# Nanobody substitutions against a Giardia cystatin domain protein

The surface covered by this nanobody combined an exposed stretch of backbone near the target's N terminus, the face of neighboring strands, and loops bearing hydrophobic and basic side chains. The target was the cystatin domain-containing protein from Giardia intestinalis. All structures and binding effects here were model predictions, so experiments might tell a different story.

Target sequence: MLVGGWTELAPADINGKVREAAAAKIAEEVSGATIAEVIKASSQVVRGVNTMLLTRLSTGAHYIVVVWFDLKNYVVTTLKEYTGSLASFTWPIRE

Starting nanobody (VHH): QVQLVESGGGLVQAGGSLRLSCAASRSLDITYIMGWYRQAPGKQRELVADILSNGYANYADSVKGRFTIARDNAKNTAYLQMNSLKPEDTAVYYCNADRADRDSSDLWGQGTQVTVSS

Structure prediction before any mutation:
């Protein structure tokens, strides 16, 4: 179990609607970029379910994406470039 | 394979109460959302209430104030307390469990009949 209540999720298992929402937001905000790979994923119970992804884009850049399911809709609430080492990656601490 | 088993349905007079239970046959990941849907004859299945593992719950407008959903994570069980029942609550009630984060996670019970006589 991850610190801050996050639970590891295998990238291969990620819900298609989470992937769609993440991909659409990335394409919109990062000039048509696509997700080349989901490197890591985790989930968190809030007032809904957050799914957080560490992605590598078609550009080579890494981005953290959080998709919130509010019990009705899937909404991207975080899109942030990650410039640190993959070896030292840790999920952002929730405030 | 995980199975959901409903119990607690039956026949009740209008204004009465019933308590439904839904037990999962195995432990569920904490990201599962448990809840109830209902289907009356000739109508589409509709959400009644659902609840997260942290107790955060959502209700259909038609049942707010009358129904209460609760969840016991240690027993992998959800409960639906139905008070002030009306004839329009008559339906088959289906337990559901699903994960918003993972594909192919949808689980359904076999359904339990609730009949509210006037």
């Amino acid at each position: 179990m991850l610190v801050g209540g996050w639970t590891e999720l295998a990238p291969a298992d990620i819900n298609g609607k989470v992937r769609e929402a993440a991909a659409a937001k990335i394409a919109e905000e990062v000039s048509g970029a696509t997700i080349a790979e989901v490197i890591k994923a985790s989930s968190q119970v809030v007032r809904g379910v957050n799914t957080m992804l560490l992605t590598r884009l078609s550009t080579g850049a890494h981005y953290i994406v959080v998709v919130w399911f509010d019990l009705k809709n899937y909404v991207v609430t975080t899109l942030k470039e990650y410039t640190g080492s993959l070896a030292s990656f840790t999920w952002p601490i929730r405030e | 394979q995980v199975q959901l088993v409903e119990s607690g349905g039956g026949l009740v007079q209008a204004g009465g109460s019933l308590r439904l239970s839904c037990a999962a046959s195995r432990s569920l990941d904490i990201t599962y959302i448990m809840g109830w849907y209902r289907q009356a004859p000739g109508k589409q299945r509709e959400l009644v209430a659902d609840i997260l593992s942290n107790g955060y719950a959502n209700y259909a407008d038609s049942v707010k104030g009358r129904f209460t959903i609760a969840r016991d994570n240690a027993k992998n069980t959800a409960y639906l307390q139905m008070n002030s029942l009306k004839p329009e609550d008559t339906a088959v009630y289906y337990c559901n469990a699903d994960r918003a984060d993972r594909d192919s996670s949808d689980l359904w019970g076999q359904g339990t009949q609730v009949t509210v006589s006037s």

Numbering is sequential along each chain and follows no antibody scheme. Initially, the binder's CDR3 ran along target Asp13 to Gly16 and reached strand residues Ser43, Val49 and Thr51. CDR1 rested against target Phe69 and Leu71, while CDR2 covered Val45 to Gly48 and also met Leu71. Each step was made on the best design so far and judged against it.

## 1. Thr31Asp + Asp50Val + Asp101Ile

Thr31Asp + Asp50Val + Asp101Ile gave a large predicted loss and was discarded. Binder Asp101 in CDR3 had sat against target Leu9, Ser43 and Thr51, hydrogen bonding to Ser43 and pairing backbones with Asn15. Binder Thr31 in CDR1 and Asp50 in CDR2 had only grazed the target. The variant could not be placed reliably, so its contacts were unknown. Isoleucine may have suited the partly polar site poorly, but the other substitutions could also have contributed.

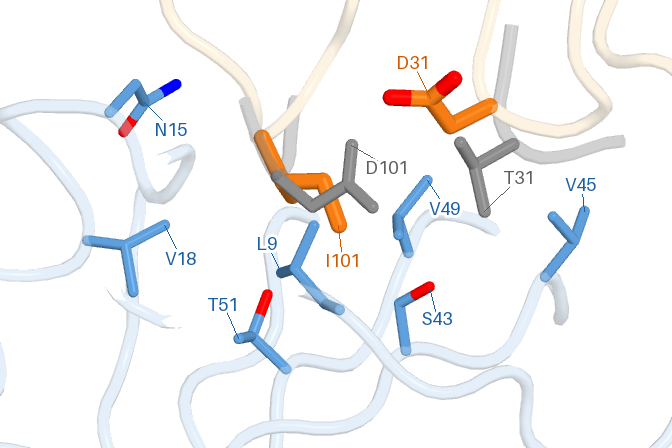
Asp101Ile and Thr31Asp near target Leu9, Ser43, Val45 and Thr51, with old side chains gray, new ones orange and target residues blue. Dashes in these pictures mark polar contacts in a single prediction; the text follows the consensus of the predictions, so the two can differ.

## 2. Leu52Ile + Asn54Arg

The CDR2 pair Leu52Ile + Asn54Arg also produced a large predicted loss, leaving the starting design in place. Binder Leu52 had lain against target Val45, Gly48 and Leu71, while binder Asn54 touched Val45 and hydrogen bonded to the Val46 backbone. No dependable binding arrangement emerged afterward. Isoleucine's branching near the backbone or arginine's bulk may have disturbed the fit around this target loop.

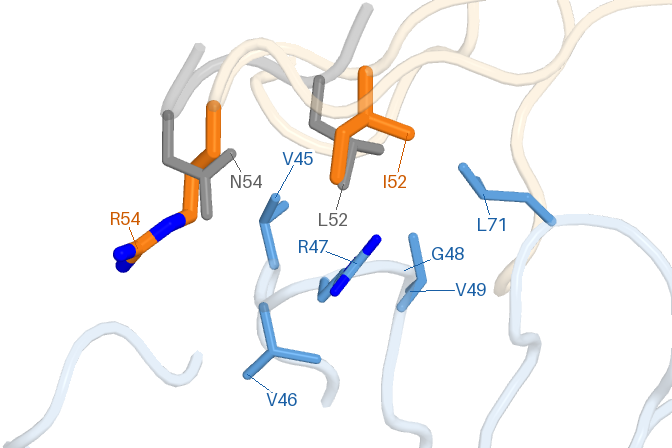
Leu52Ile and Asn54Arg beside target Val45, Val46, Gly48 and Leu71.

## 3. Thr31Leu + Arg102Lys

Thr31Leu + Arg102Lys brought a predicted gain, and both were carried forward. Where threonine had skimmed the strands, binder Leu31 settled against target Thr7, Ser43 and Gln44. In CDR3, Lys102 kept arginine's contacts with target Leu9 and Asp13 but lacked its salt bridge to Asp13. Binder Ala100 also stopped packing against target Tyr74. Leucine's greater reach seemed the likelier benefit, although the step did not separate the substitutions.

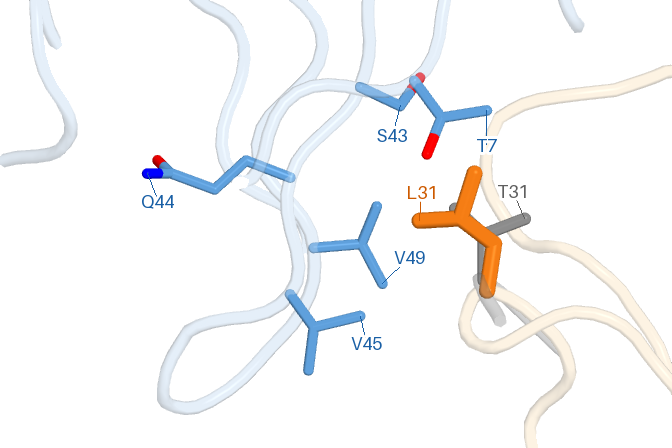
Thr31Leu with target Thr7, Ser43, Gln44 and Val45.

## 4. Lys102Ile + Asp103Gly

A predicted loss followed Lys102Ile + Asp103Gly, so neither was kept. Binder Ile102 still touched target Leu9 and Asp13. Next door in CDR3, Gly103 preserved the backbone pairing with target Asp13 but gave up aspartate's contact with Asn15 and its hydrogen bond to the Gly16 backbone. Those missing interactions, glycine's flexibility or the removal of a positive charge near Asp13 could each have mattered. Binder Lys64 also came near target Lys72, a potentially repulsive pairing.

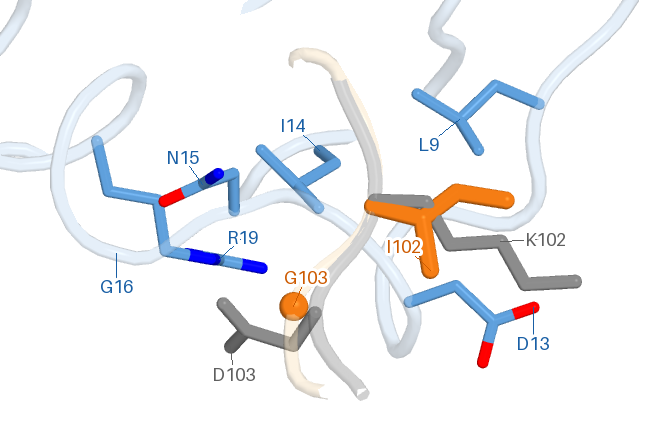
Asp103Gly and Lys102Ile alongside target Leu9, Asp13, Asn15 and Gly16.

## 5. Ile30Met + Asp50Ser + Leu52Thr

Ile30Met + Asp50Ser + Leu52Thr yielded a predicted gain and became the best design so far. Binder positions 30 and 50 stayed at the fringe, near target Val45 and Leu71 respectively. The smaller Thr52 retained target Gly48 and Leu71 but let go of Val45.

New contacts appeared elsewhere: binder Leu31 reached target Val45, binder Ile33 met target Val49, and binder Asn58 met target Lys72. This suggested that the nanobody had seated itself a little differently, though no single substitution could take the credit.

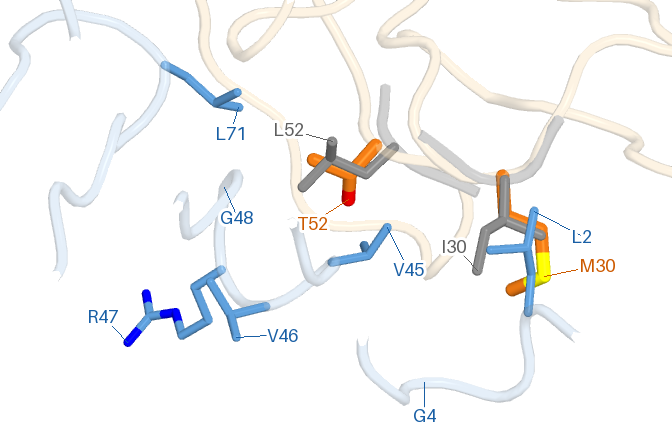
Leu52Thr and Ile30Met near target Val45, Gly48 and Leu71.

## 6. Asn54Asp + Asp101Asn + Asp103Asn

Asn54Asp + Asp101Asn + Asp103Asn was rejected after a large predicted loss. The hydrogen bond from binder position 54 moved from the backbone of target Val46 to that of Arg47. Binder Asn101 bonded to target Thr51 in place of Ser43 and shifted its packing to Val18, while binder Asn103 bonded to the Ile14 backbone in place of Gly16.

Both CDR3 residues kept their backbone pairing, but binder Ala100 lost its contact with target Phe69 and its hydrogen bond to Tyr74. Aspartate and asparagine are similar in size, so altered charge and hydrogen bonding probably drove the rearrangement.

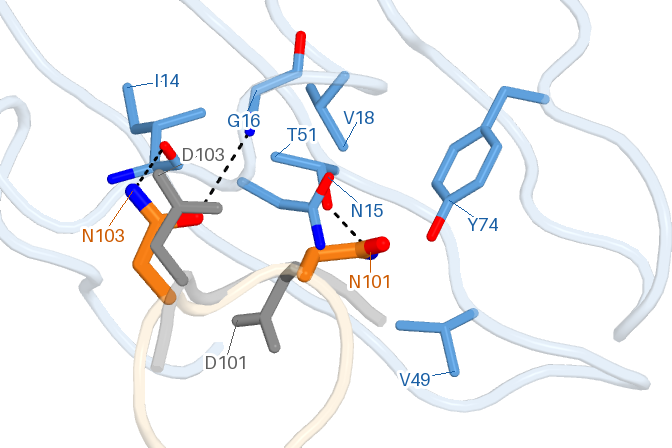
Asp101Asn and Asp103Asn among target Ile14, Asn15, Gly16, Val18 and Thr51.

## 7. Ser50Asp + Asn58Asp

With Ser50Asp + Asn58Asp came a predicted loss, and the pair was dropped. Binder position 50 only brushed target Leu71, before and after. Binder Asp58 stayed against Leu71 but lacked asparagine's contact with target Lys72. Adding acidic groups to CDR2 near a hydrophobic leucine may have cost hydration without supplying a compensating interaction.

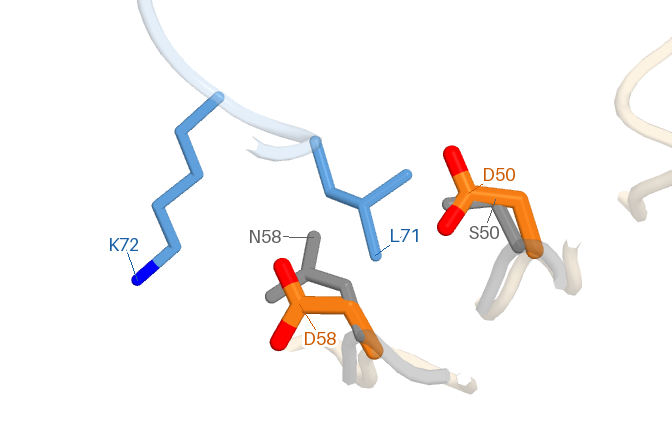
Asn58Asp and Ser50Asp beside target Leu71 and Lys72.

## 8. Leu31Arg

On its own, Leu31Arg delivered a predicted gain and was retained. Leucine had rested on target Thr7, Ser43, Gln44 and Val45. Arginine still lay against Thr7 and Val45, and it added hydrogen bonds to Ser43 and the backbone of Thr7 and Glu8. Its long stem and hydrogen-donating tip apparently suited a site offering both nonpolar surface and exposed backbone, even though binder Asn54 lost contact with target Val45.

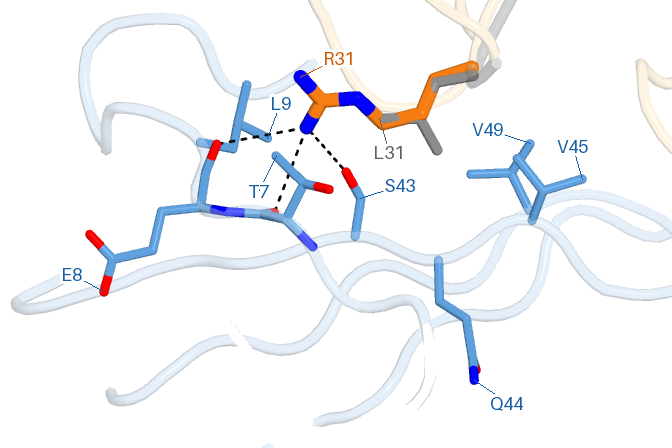
Leu31Arg with target Thr7, Glu8, Ser43 and Val45.

## 9. Arg99Thr

Arg99Thr caused a large predicted loss, so arginine stayed. This CDR3 residue had made only glancing contact with target Leu9, Asn15 and Ser43, yet the threonine variant had no trustworthy modelled placement. The direct contacts did not explain the result. Arginine might have supported the shape of CDR3 or balanced its acidic residues.

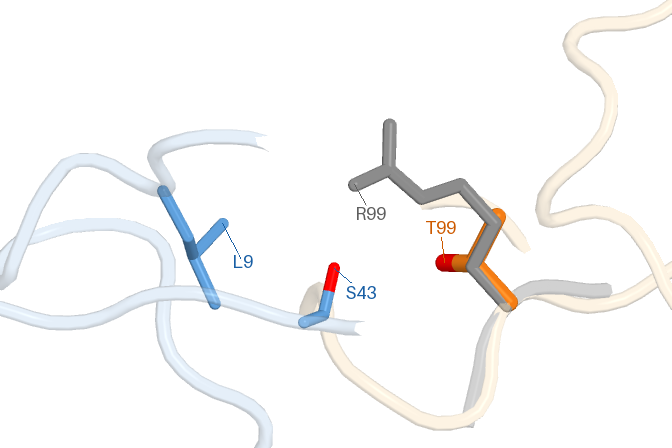
Arg99Thr near target Leu9 and Ser43.

## 10. Lys102Gln

Lys102Gln left predicted binding essentially unchanged and was not adopted. Binder Lys102 by then rested only against target Asp13, whereas glutamine touched both Asp13 and Leu9. A positive charge therefore seemed dispensable here despite the acidic neighbor.

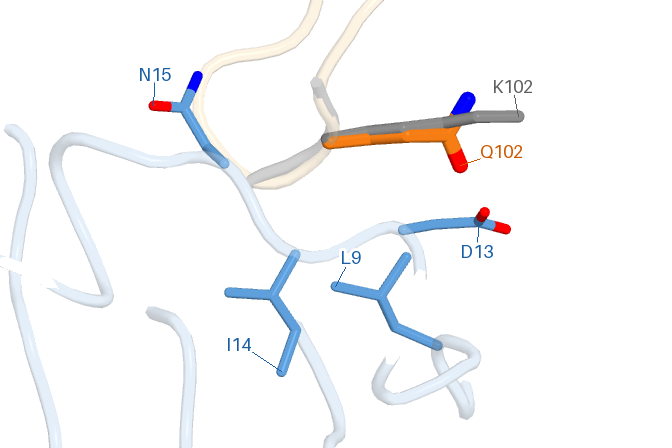
Lys102Gln next to target Leu9 and Asp13.

## 11. Arg31Asp + Asp101Trp

The result of Arg31Asp + Asp101Trp was a large predicted loss, and both were set aside. The short binder Asp31 hardly reached the target, forfeiting arginine's hydrogen bonds to Thr7, Glu8 and Ser43. Binder Trp101 spread across target Leu9, Asp13, Ile14 and Thr51 and still paired with the Asn15 backbone, but no longer bonded to Ser43. Binder Asp103 also lost its bond to target Gly16. Extra bulk apparently could not replace these polar interactions.

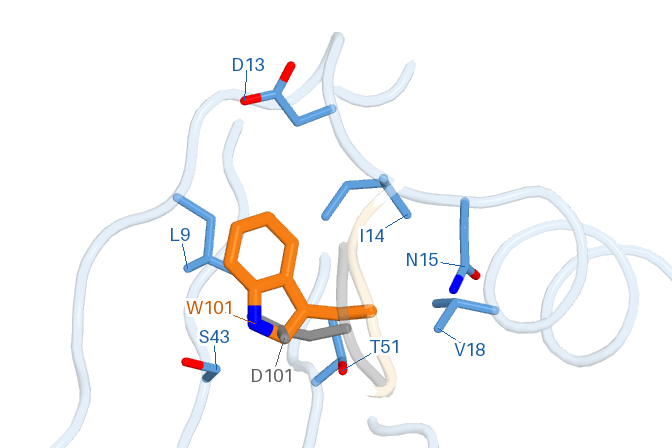
Asp101Trp amid target Leu9, Asp13, Ile14, Ser43 and Thr51.

## 12. Asn58Asp

Tried alone, Asn58Asp was about neutral in the prediction, and asparagine remained. Binder Asp58 kept the contacts with target Leu71 and Lys72 and formed a salt bridge to Lys72. Surface salt bridges often do little more than repay the cost of displacing water. The result pointed toward Ser50Asp, or the two acids together, as the trouble in step 7, although position 31 had changed since then.

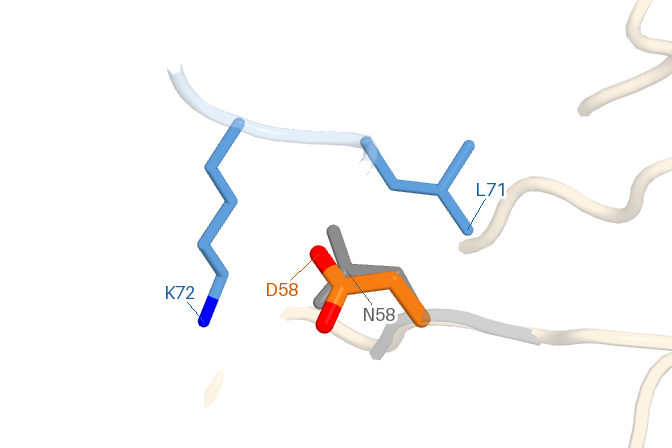
Asn58Asp with target Leu71 and Lys72.

## 13. Asp101Tyr + Lys102Tyr + Asp103Gly

Asp101Tyr + Lys102Tyr + Asp103Gly led to a large predicted loss and went no further. The replaced CDR3 segment had hydrogen bonded to target Asp13, Asn15, Gly16 and Ser43. The new complex was too uncertain for contacts to be read. Adjacent aromatic rings followed by a flexible glycine plausibly disrupted the loop's fit.

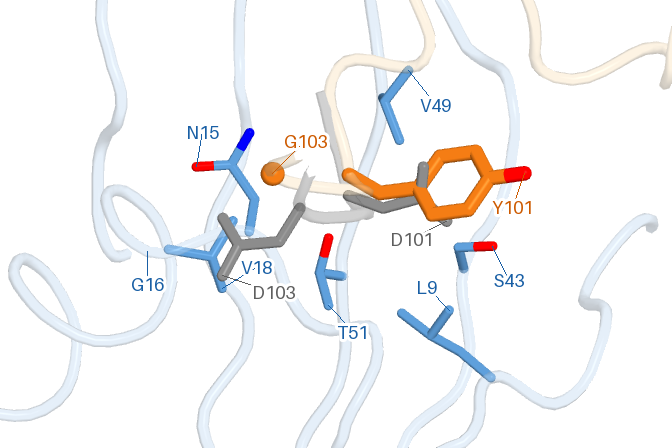
Asp101Tyr and Asp103Gly near target Leu9, Asn15, Gly16 and Ser43.

## 14. Tyr56Leu + Asp101Glu + Asp103Ser

A large predicted loss ruled out Tyr56Leu + Asp101Glu + Asp103Ser. In CDR2, Leu56 kept target Arg47 and added Leu71. Binder Glu101 preserved aspartate's contacts and also reached target Val49. Binder Ser103 bonded to the target's Asp13 backbone but abandoned Asn15 and Gly16.

Elsewhere, binder Ile33, Thr52 and Ala100 lost their packing against target Leu71, Gly48 and Tyr74, respectively. The longer glutamate may have nudged the binder out of position, but its effect was not isolated.

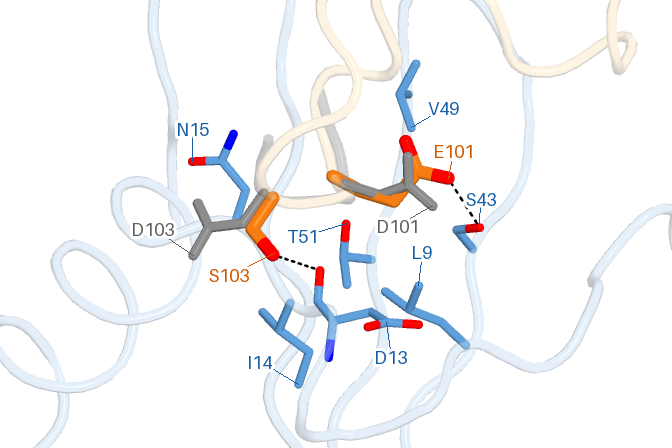
Asp101Glu and Asp103Ser beside target Asp13, Asn15, Ser43 and Val49.

## 15. Tyr56Asn

Tyr56Asn registered a predicted loss, so tyrosine was kept. Both versions of this CDR2 residue lay against target Arg47, and the contact partners alone offered no explanation. A broad aromatic ring probably made a better surface for arginine than a small amide did.

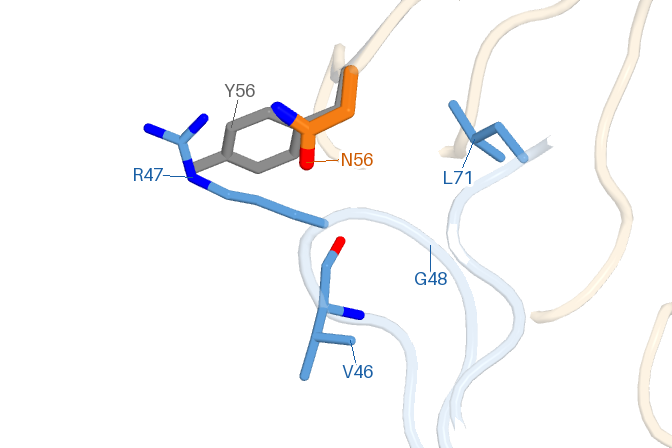
Tyr56Asn near target Val46, Arg47 and Gly48.

## 16. Arg31His

For Arg31His the prediction was a loss, and the best design so far stood. Binder His31 maintained contact with target Thr7 and Val45 and the hydrogen bond to Ser43, but the bonds to the Thr7 and Glu8 backbone disappeared. Leucine and aspartate had lacked them too, supporting the inference that reaching this backbone was arginine's advantage. Its positive charge may also have helped.

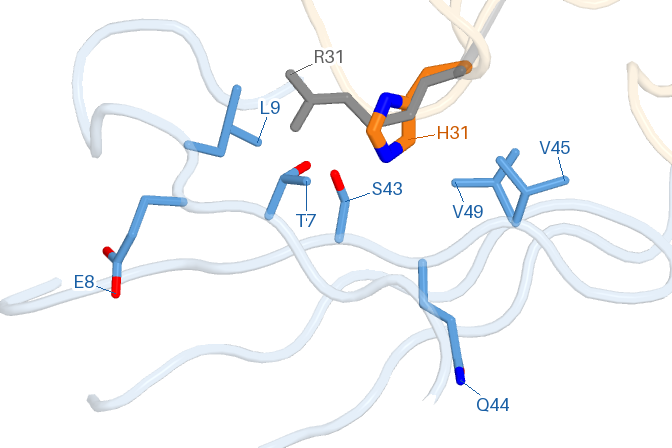
Arg31His with target Thr7, Glu8, Ser43 and Val45.

## 17. Ala100Ile + Asp103Leu

Ala100Ile + Asp103Leu incurred a large predicted loss and was discarded. Binder Ile100 touched target Val49, Phe69 and Tyr74, just as alanine had, and its backbone still bonded to Asn15, but no longer to Tyr74. Binder Leu103 kept only the backbone pairing with target Asp13, losing Asn15 and Gly16. Crowding at position 100, lost polarity at 103, or both could have been responsible.

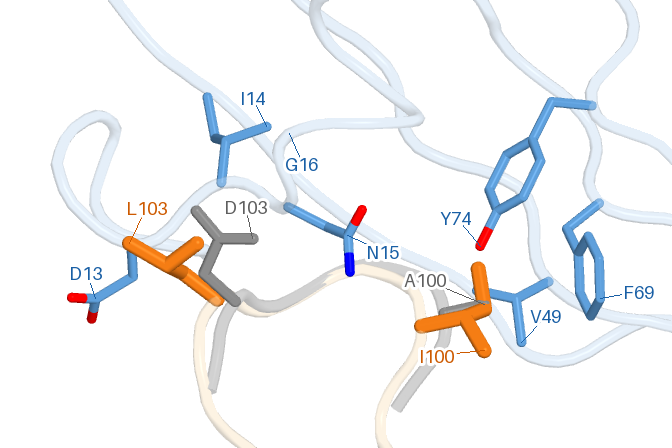
Ala100Ile and Asp103Leu among target Asp13, Asn15, Val49, Phe69 and Tyr74.

## 18. Thr52Asn + Asn54Met + Asp103Asn

Thr52Asn + Asn54Met + Asp103Asn showed a predicted loss and was not carried forward. Binder Asn52 traded packing against target Gly48 and Leu71 for hydrogen bonds to the Val46 and Gly48 backbone. Binder Met54 did the reverse, exchanging the Val46 hydrogen bond for packing against Val45 and Val46. Binder Asn103 kept aspartate's partners and added a bond to the target's Ile14 backbone, while binder Ile33 lost target Val49. The new bonds may not have offset the altered packing and missing charge.

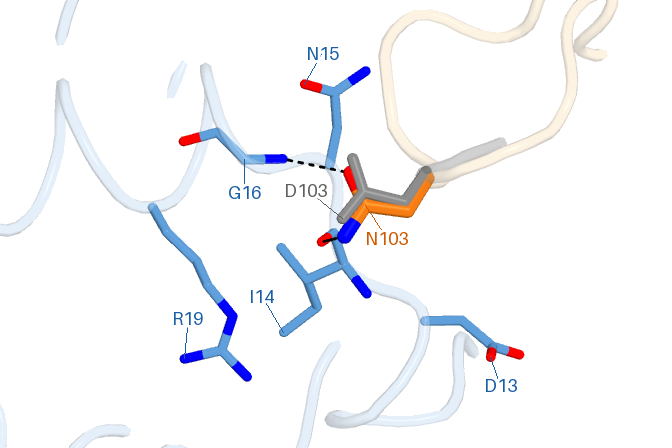
Asp103Asn alongside target Asp13, Ile14, Asn15 and Gly16.

## The final design and what the target wants

The overall best was the design from step 8, a large predicted gain over the start with a confidently modelled interface. It carried Ile30Met + Thr31Arg + Asp50Ser + Leu52Thr + Arg102Lys.

Final sequence: QVQLVESGGGLVQAGGSLRLSCAASRSLDMRYIMGWYRQAPGKQRELVASITSNGYANYADSVKGRFTIARDNAKNTAYLQMNSLKPEDTAVYYCNADRADKDSSDLWGQGTQVTVSS

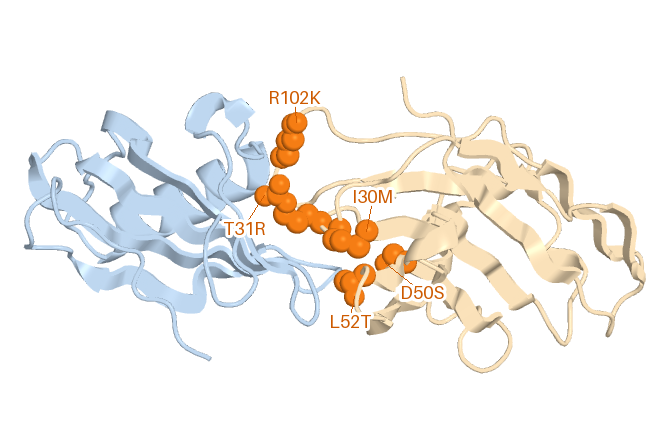
The whole final complex, with the target pale blue, the binder pale orange and side chains that differ from the start as orange spheres.

In CDR3, the predictions favored a small Ala100 against target Val49, Phe69 and Tyr74, and short acidic residues at 101 and 103 to engage target Ser43 and the Asp13 to Gly16 stretch. Every replacement at these positions came with a predicted loss, though always alongside other substitutions. Binder Arg99 mattered despite its faint contacts, whereas position 102 accepted lysine or glutamine.

In CDR1, they favored a long hydrogen bond donor, Arg31, reaching the backbone of target Thr7 and Glu8. Binder Ile33, never varied, covered the target's hydrophobic Val49, Phe69 and Leu71. In CDR2, they preferred aromatic Tyr56 against target Arg47 and, on evidence from combined substitutions only, compact Ser50 and Thr52 with Asn54 bonded to the target's Val46 backbone.

The predictions argued against shortening binder Arg31, Tyr56 or Arg99, enlarging positions 100 and 101, or making both 50 and 58 acidic. An added contact or salt bridge did not by itself ensure a predicted gain.